The binder covers a stretch of β-sheet on a SnoaL-like domain-containing protein from Alphaproteobacteria, a surface that mixes aliphatic and aromatic side chains with charged ones. The structures and binding effects described here are all predictions from computer-built interfaces, and none is a measurement.

Target sequence: MKKEQIEHIADQFFAAVESGDLDALVANYHPDVRIWHSRDEADTDIAQSKELLSVFFERVSERKYEILRREYFDGGFVQEHVVHGVMQDGSRFKLPVGFLCHVDENGLIRRIAEYCDSNKSPLRGLRQDHTPANTEASS

Starting binder, 84 residues: QKTVEELEEELAALVSGQSSAAKAVVRLLLKRPKEDPDDDDDTTTSNFLAMVKFLFKEEGGSPDSFRDFVRIFVEFRSAARRSN

Backbone model:
């Protein structure tokens, strides 16, 4: 895949994230995508990723991605960026992120690895450490 | 003592058999221009070092190769401070 095609995929992906368009964002995923988050130290599949993204859009009312650097490689890109966000209560955050993305020959995202300080993440407190059938009794 | 350029060459050699992804992450690590003391540069460094570890593991690199990479990277940062 040519660099210009990967650049277009990356730009469309982050535009979908900034606009909060979950359908457009997920349309970039291969059905078998695996998404690693250092926050959880775990991979997620497409359904789990959609759930996390839904919570992210619910908690964060405004999003801006300041791209500091991006390097392209054969089959993907690596990026350094800062997420500037506004929480539902109006408070603001800045989250430095390392983002590694692989795309397949059809331009679909197959692998993401995202690295950030979990204490600064708007998703802190969400974990992939329980079984799907495990239900907490507390509210 | 080794120069910054010699240490960069050693780091490049350690990833020469790895993917273009691993090489791109290492290029970002070595070209870090930030000198802002209020930014936690260690967080950015930690993020990209974790990516190198991830890629070595995924690509069949040995844990010894990553240990060597980290050792030489620490020496590189030390040399970069000296060459002020």
């Amino acid at each position: 895949m040519k660099k210009e095609q990967i650049e277009h995929i990356a730009d469309q992906f982050f535009a979908a994230v900034e606009s909060g368009d979950l359908d457009a964002l997920v349309a970039n995923y291969h059905p078998d995508v695996r998404i690693w988050h250092s926050r959880d130290e775990a991979d997620t599949d497409i359904a789990q990723s959609k759930e996390l993204l839904s919570v992210f859009f619910e908690r964060v009312s405004e999003r801006k991605y300041e791209i500091l650097r991006r390097e392209y490689f054969d089959g993907g890109f690596v990026q350094e960026h800062v997420v500037h966000g506004v929480m539902q209560d109006g408070s603001r955050f800045k989250l430095p992120v390392g983002f590694l993305c692989h795309v397949d020959e059809n331009g679909l995202i197959r692998r993401i690895a995202e690295y950030c300080d979990s204490n600064k993440s708007p998703l802190r407190g969400l974990r992939q450490d329980h079984t799907p059938a495990n239900t907490e009794a507390s509210s | 003592q080794k120069t910054v350029e010699e240490l960069e060459e050693e780091l490049a050699a350690l990833v020469s058999g790895q993917s273009s992804a691993a090489k791109a992450v290492v290029r970002l690590l070595l070209k870090r221009p930030k000198e802002d003391p209020d930014d936690d540069d260690d967080t950015t460094t930690s993020n990209f070092l974790a990516m190198v570890k991830f890629l070595f593991k995924e690509e069949g690199g040995s844990p010894d190769s990553f240990r060597d990479f980290v050792r030489i990277f620490v020496e590189f940062r030390s040399a970069a401070r000296r060459s002020n």

The binder's second helix lies along the target's Arg69, Glu71, Phe73 and Val78. Its third helix crosses the target's Glu80, Gly98, Leu100 and Tyr115. Each trial mutates the running best, which is initially the starting binder.

Trial 1 is p.Met51Glu. In the binder's third helix, Met51 rests against the target's Val78, Gly98, Phe99, Leu100 and Tyr115. With p.Met51Glu, the binder is predicted to grip the target about the same, and the running best stands. Glutamate reaches only Leu100 and Tyr115, but hydrogen bonds to the tyrosine, which may offset the lost nonpolar contact.

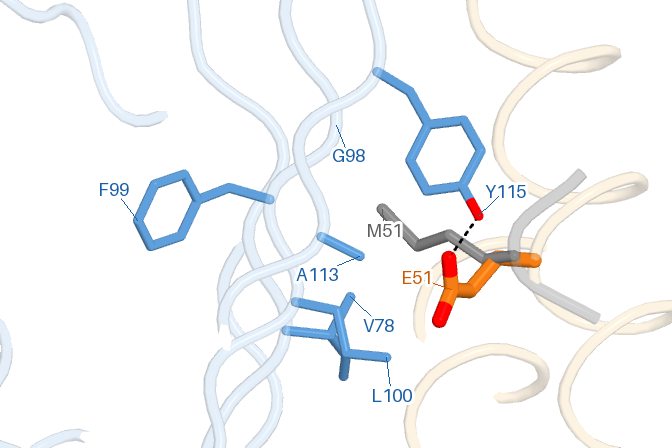
The p.Met51Glu site with target Val78, Gly98, Phe99, Leu100, Ala113 and Tyr115, showing the old side chain in gray, the new one in orange and target residues in blue. Each close-up shows one of several predicted models, with close polar atoms joined by dashes; the text follows the consensus of the predictions, so the two can differ.

Trial 2 is p.Ala50Phe, at a third-helix alanine that touches the target's Tyr115. The computed call is that binding is flat, so the mutation is not kept. Phenylalanine meets the same tyrosine and finds no new partner, suggesting that there is room for a ring but little use for it.

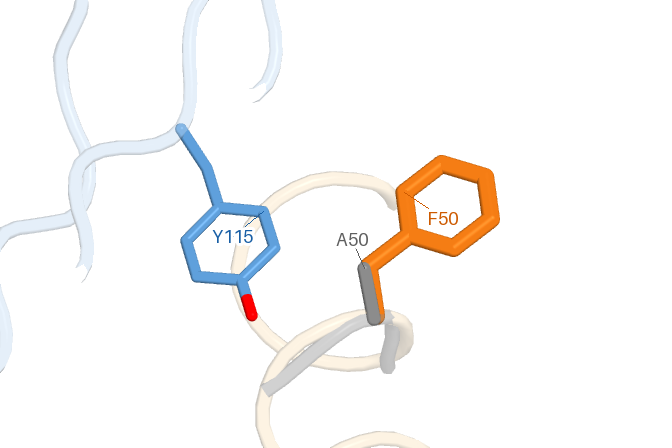
The p.Ala50Phe site with target Tyr115.

Trial 3 is p.Val25Leu. Val25, in the binder's second helix, sits against the target's Val78. Predicted binding worsens sharply. Leucine still meets Val78, but binder Met51 loses that contact, and binder Ser20 loses its hydrogen bond to the backbone of target Asp74. The longer side chain probably crowds a snug spot.

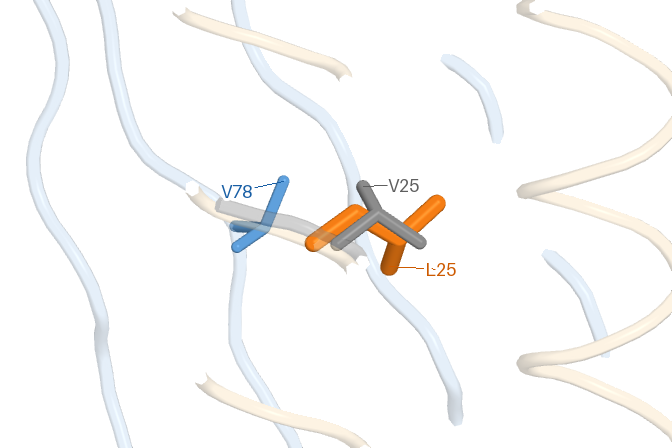
The p.Val25Leu site with target Val78.

Trial 4, p.Met51Arg, replaces the methionine that spans the target sheet from Val78 to Tyr115. This binder is expected to grip the target far less well. Arginine finds no lasting partner on the target, and the binder settles in a different position. A long, positively charged side chain seems unable to use this largely nonpolar patch.

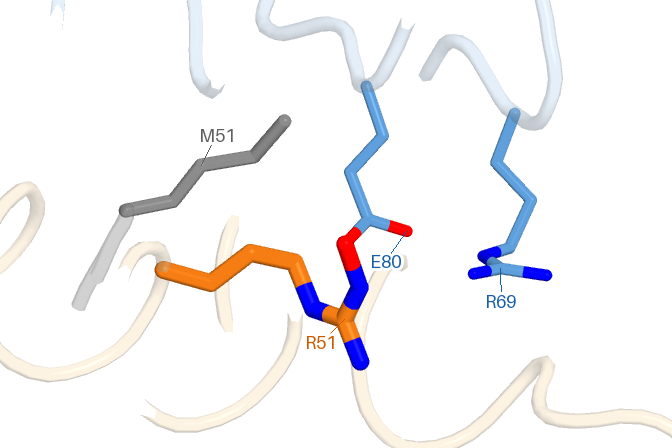
The p.Met51Arg site with target Arg69 and Glu80, with the old binder superimposed on the new pose.

Trial 5 is p.Leu28Glu. Leu28, in the second helix, lies against the target's Arg69, Glu71 and Val78, and its backbone hydrogen bonds to Arg69. The prediction is that binding is down steeply. Glutamate keeps the backbone bond but loses Val78 and brings its negative charge near Glu71, and the binder moves on the target. Repulsion and lost hydrophobic contact probably both contribute.

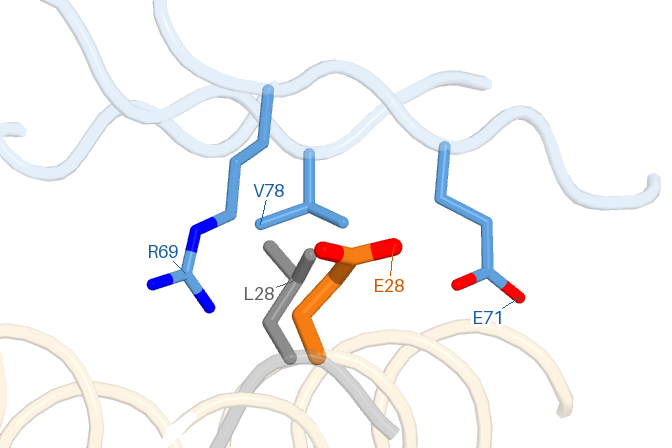
The p.Leu28Glu site with target Arg69, Glu71 and Val78.

Trial 6, p.Leu28His, changes the same leucine over target Arg69, Glu71 and Val78. Modelled binding worsens. Histidine touches Arg69 and hydrogen bonds to target Glu80, but gives up Glu71 and Val78. Both polar replacements lose Val78, which suggests that leucine's nonpolar reach matters.

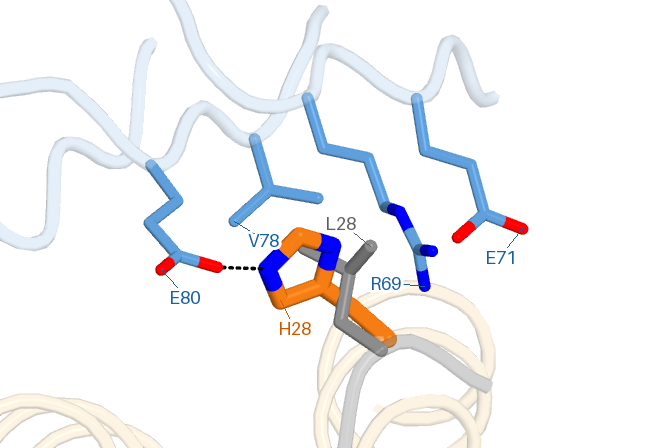
The p.Leu28His site with target Arg69, Glu71, Val78 and Glu80.

Trial 7 is p.Met51Ile, again at the methionine covering target Val78, Gly98, Phe99, Leu100 and Tyr115. The predicted grip on the target is weaker. Isoleucine keeps Gly98, Leu100 and Tyr115 but misses Val78 and Phe99. Since glutamate is tolerated here, hydrophobicity alone cannot be the requirement. A shorter, β-branched side chain may fit poorly, and it offers no compensating hydrogen bond.

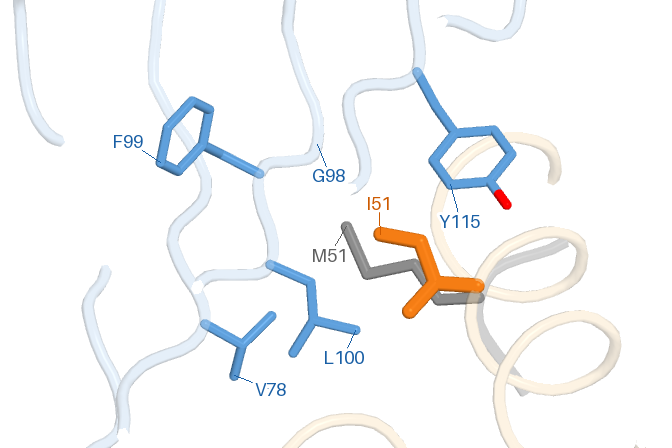
The p.Met51Ile site with target Val78, Gly98, Phe99, Leu100 and Tyr115.

Trial 8 is p.Lys34Ser, in the binder loop between the second and third helices, where the lysine has no persistent contact with the target. The computed result is that binding is flat, and the running best is unchanged. Serine does not engage the target either, which likely explains the indifference.

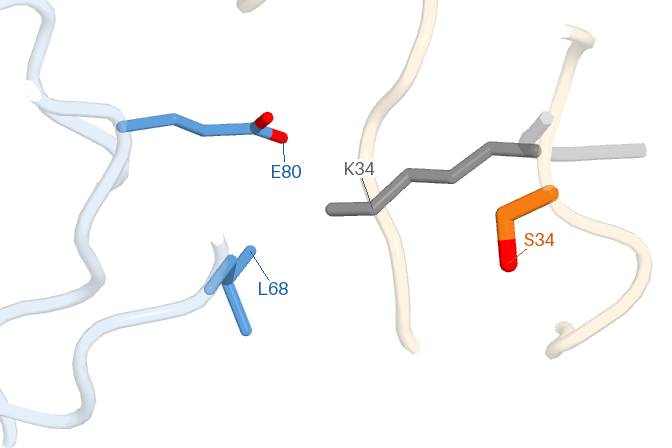
The p.Lys34Ser site with target Leu68 and Glu80.

Trial 9 is p.Ala50Val, at the alanine touching target Tyr115. Predicted binding improves, and this design becomes the running best. Valine may fit the tyrosine more closely than either the small alanine or the bulky phenylalanine. Elsewhere, binder Lys31 trades a backbone hydrogen bond to target Arg69 for a salt bridge with Glu71, though that bridge also appears in designs that fare worse.

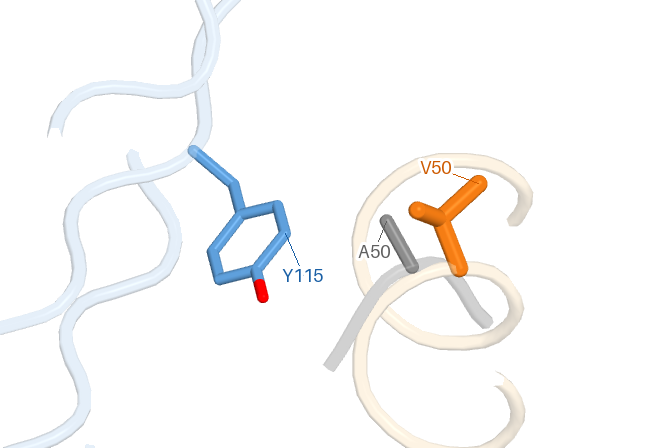
The p.Ala50Val site with target Tyr115.

Trial 10 is p.Ser20Asp+p.Lys31Arg+p.Arg32His. In the running best's second helix, Ser20 grazes target Phe73 and Asp74, and Lys31 pairs with Glu71. Loop residue Arg32 lies against target Arg69 and forms a salt bridge with Glu80. The mutated binder is predicted to grip less well, and all three changes are dropped. Arg31 preserves the Glu71 bridge, but Asp20 sits near the similarly charged Asp74, and His32 loses Glu80. Either could hurt, and this trial cannot separate them.

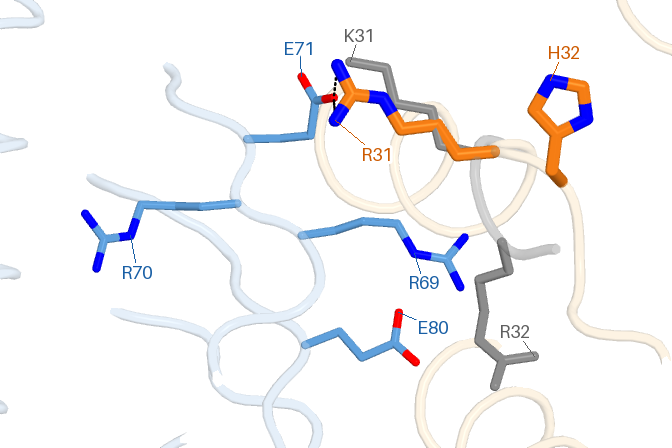
The p.Lys31Arg and p.Arg32His sites with target Arg69, Arg70, Glu71 and Glu80.

Trial 11 is p.Glu35Asp+p.Thr44Val+p.Lys53Arg. Thr44, in the third helix, touches target Glu80, while Glu35 in the loop and Lys53 in the third helix make no regular target contact. The computed call is that binding is up, and all three mutations enter the running best. Val44 keeps Glu80 and adds target Pro96, a suitable neighbour for the methyl that replaces threonine's hydroxyl. Asp35 and Arg53 remain unengaged. Valine is a plausible source of the gain, but it is not tested alone.

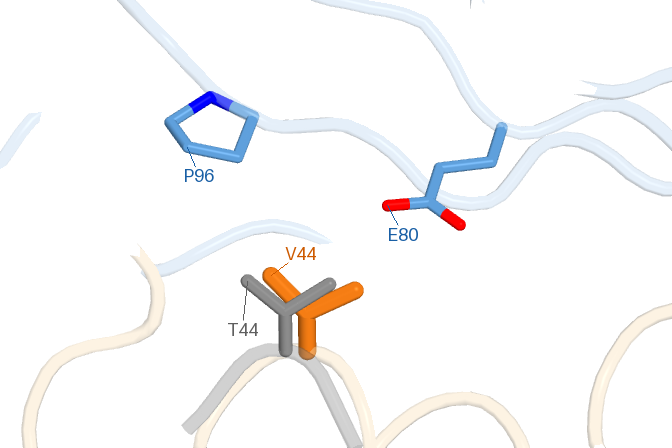
The p.Thr44Val site with target Glu80 and Pro96.

Trial 12 is p.Arg32His by itself, at the loop arginine that pairs with target Glu80 beside target Arg69. Predicted binding worsens greatly. Histidine touches and hydrogen bonds to Arg69 but leaves Glu80. Being shorter and mostly uncharged, it probably cannot replace the salt bridge.

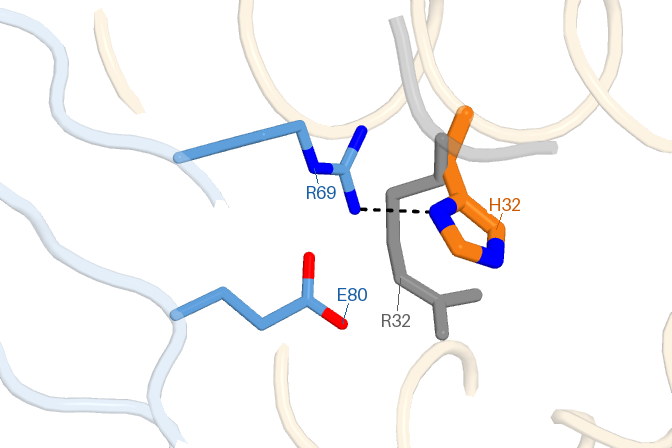
The p.Arg32His site with target Arg69 and Glu80.

Trial 13 is p.Val25Phe, at the valine facing target Val78. This binder's modelled grip is much weaker. The ring still touches Val78, but binder Ser20 loses its backbone partner at target Asp74, and binder Val44 comes away from Glu80. As with leucine, extra bulk appears to disturb how the helices sit.

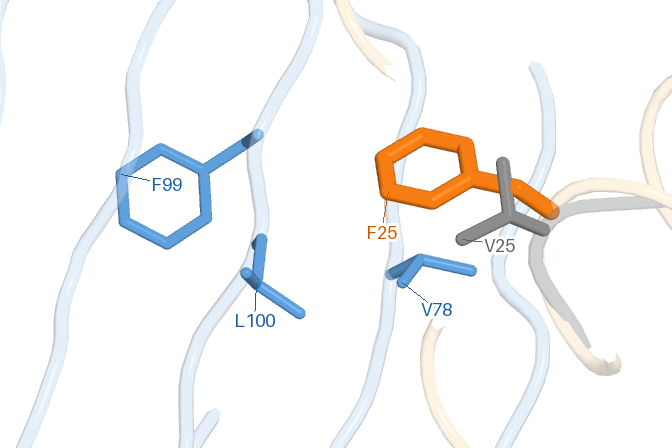
The p.Val25Phe site with target Val78, Phe99 and Leu100.

Trial 14 is p.Arg32Lys, at the arginine that bridges to target Glu80. The forecast is that binding is far down. Lysine keeps the salt bridge but makes less close contact with Glu80 and leans on the positively charged Arg69, while binder Leu28 loses its contact with Glu80. Charge alone is apparently insufficient, and arginine's broad, flat guanidinium group may supply the fit.

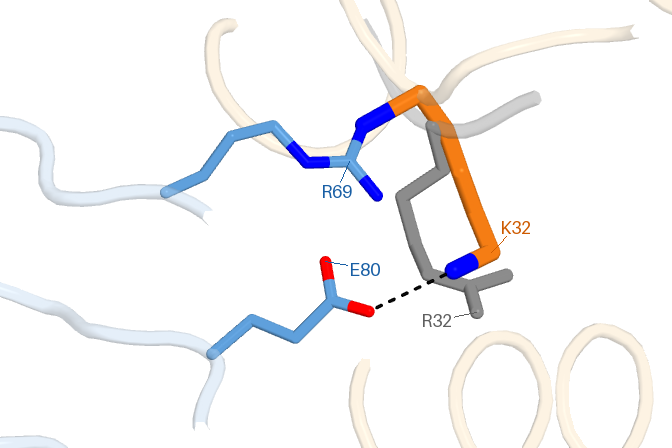
The p.Arg32Lys site with target Arg69 and Glu80.

Trial 15 is p.Phe54Asn. Phe54, in the third helix, rests against the target's Arg111. Predicted binding improves, making this the new running best. Asparagine leaves Arg111 and hydrogen bonds to target Tyr115. A small amide with a specific partner may suit this polar edge of the site better than a large nonpolar ring.

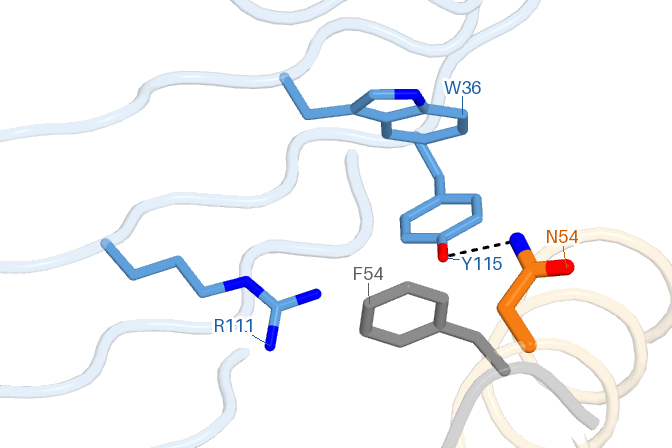
The p.Phe54Asn site with target Trp36, Arg111 and Tyr115.

Trial 16 tries p.Arg32His with Asn54 in place, where Arg32 still pairs with target Glu80. The binder is expected to grip the target less well, so arginine stays. Histidine touches only Arg69, and binder Leu28 also loses Glu80. The penalty is smaller than in trial 12, but again points to the value of arginine's fit against Glu80.

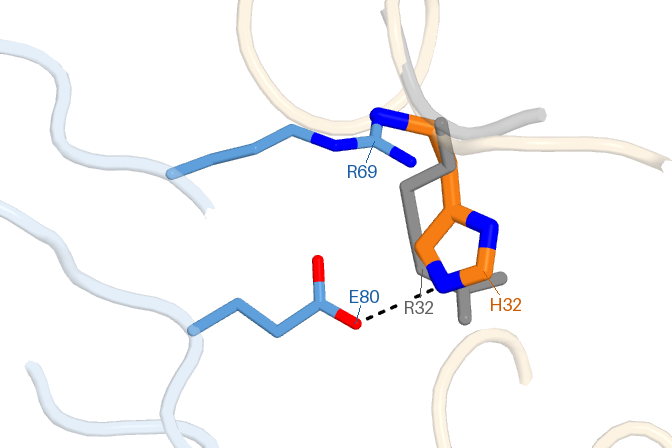
The p.Arg32His site in the Asn54 design, with target Arg69 and Glu80.

The best design overall comes from trial 15 and carries p.Glu35Asp+p.Thr44Val+p.Ala50Val+p.Lys53Arg+p.Phe54Asn. It is predicted to bind far better than the starting binder, and its interface is modelled with confidence.

Final sequence: QKTVEELEEELAALVSGQSSAAKAVVRLLLKRPKDDPDDDDDTVTSNFLVMVRNLFKEEGGSPDSFRDFVRIFVEFRSAARRSN

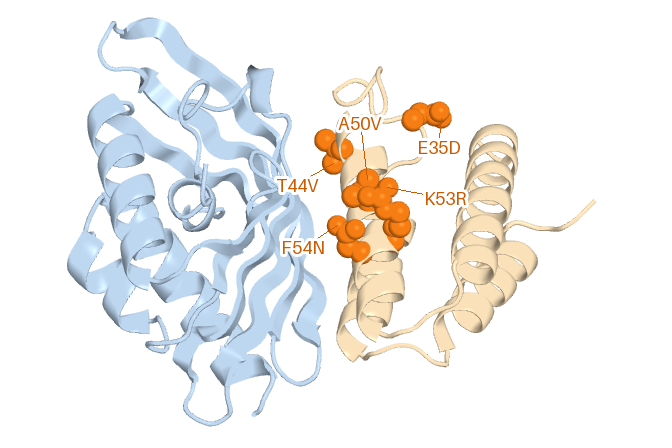
The whole final complex, with the target in pale blue, the binder in pale orange and side chains that differ from the start as orange spheres.

The predictions favor a binder that covers the target's Val78, Gly98 and Leu100 with closely fitted nonpolar side chains: a compact valine at binder position 25, leucine at 28 and flexible methionine at 51, although glutamate is tolerated there. Around target Tyr115, they favor valine at 50 and a hydrogen-bonding asparagine at 54. Valine at 44, next to target Pro96, is supported only as part of a combination. Target Glu80 is best served by arginine specifically at binder position 32. The final model also pairs binder Arg27 and Lys31 with target Glu71, and binder Glu58 with target Arg111, though none of these is tested alone. The changes to avoid are larger side chains at 25, polar or acidic ones at 28, arginine or isoleucine at 51, and histidine or lysine at 32.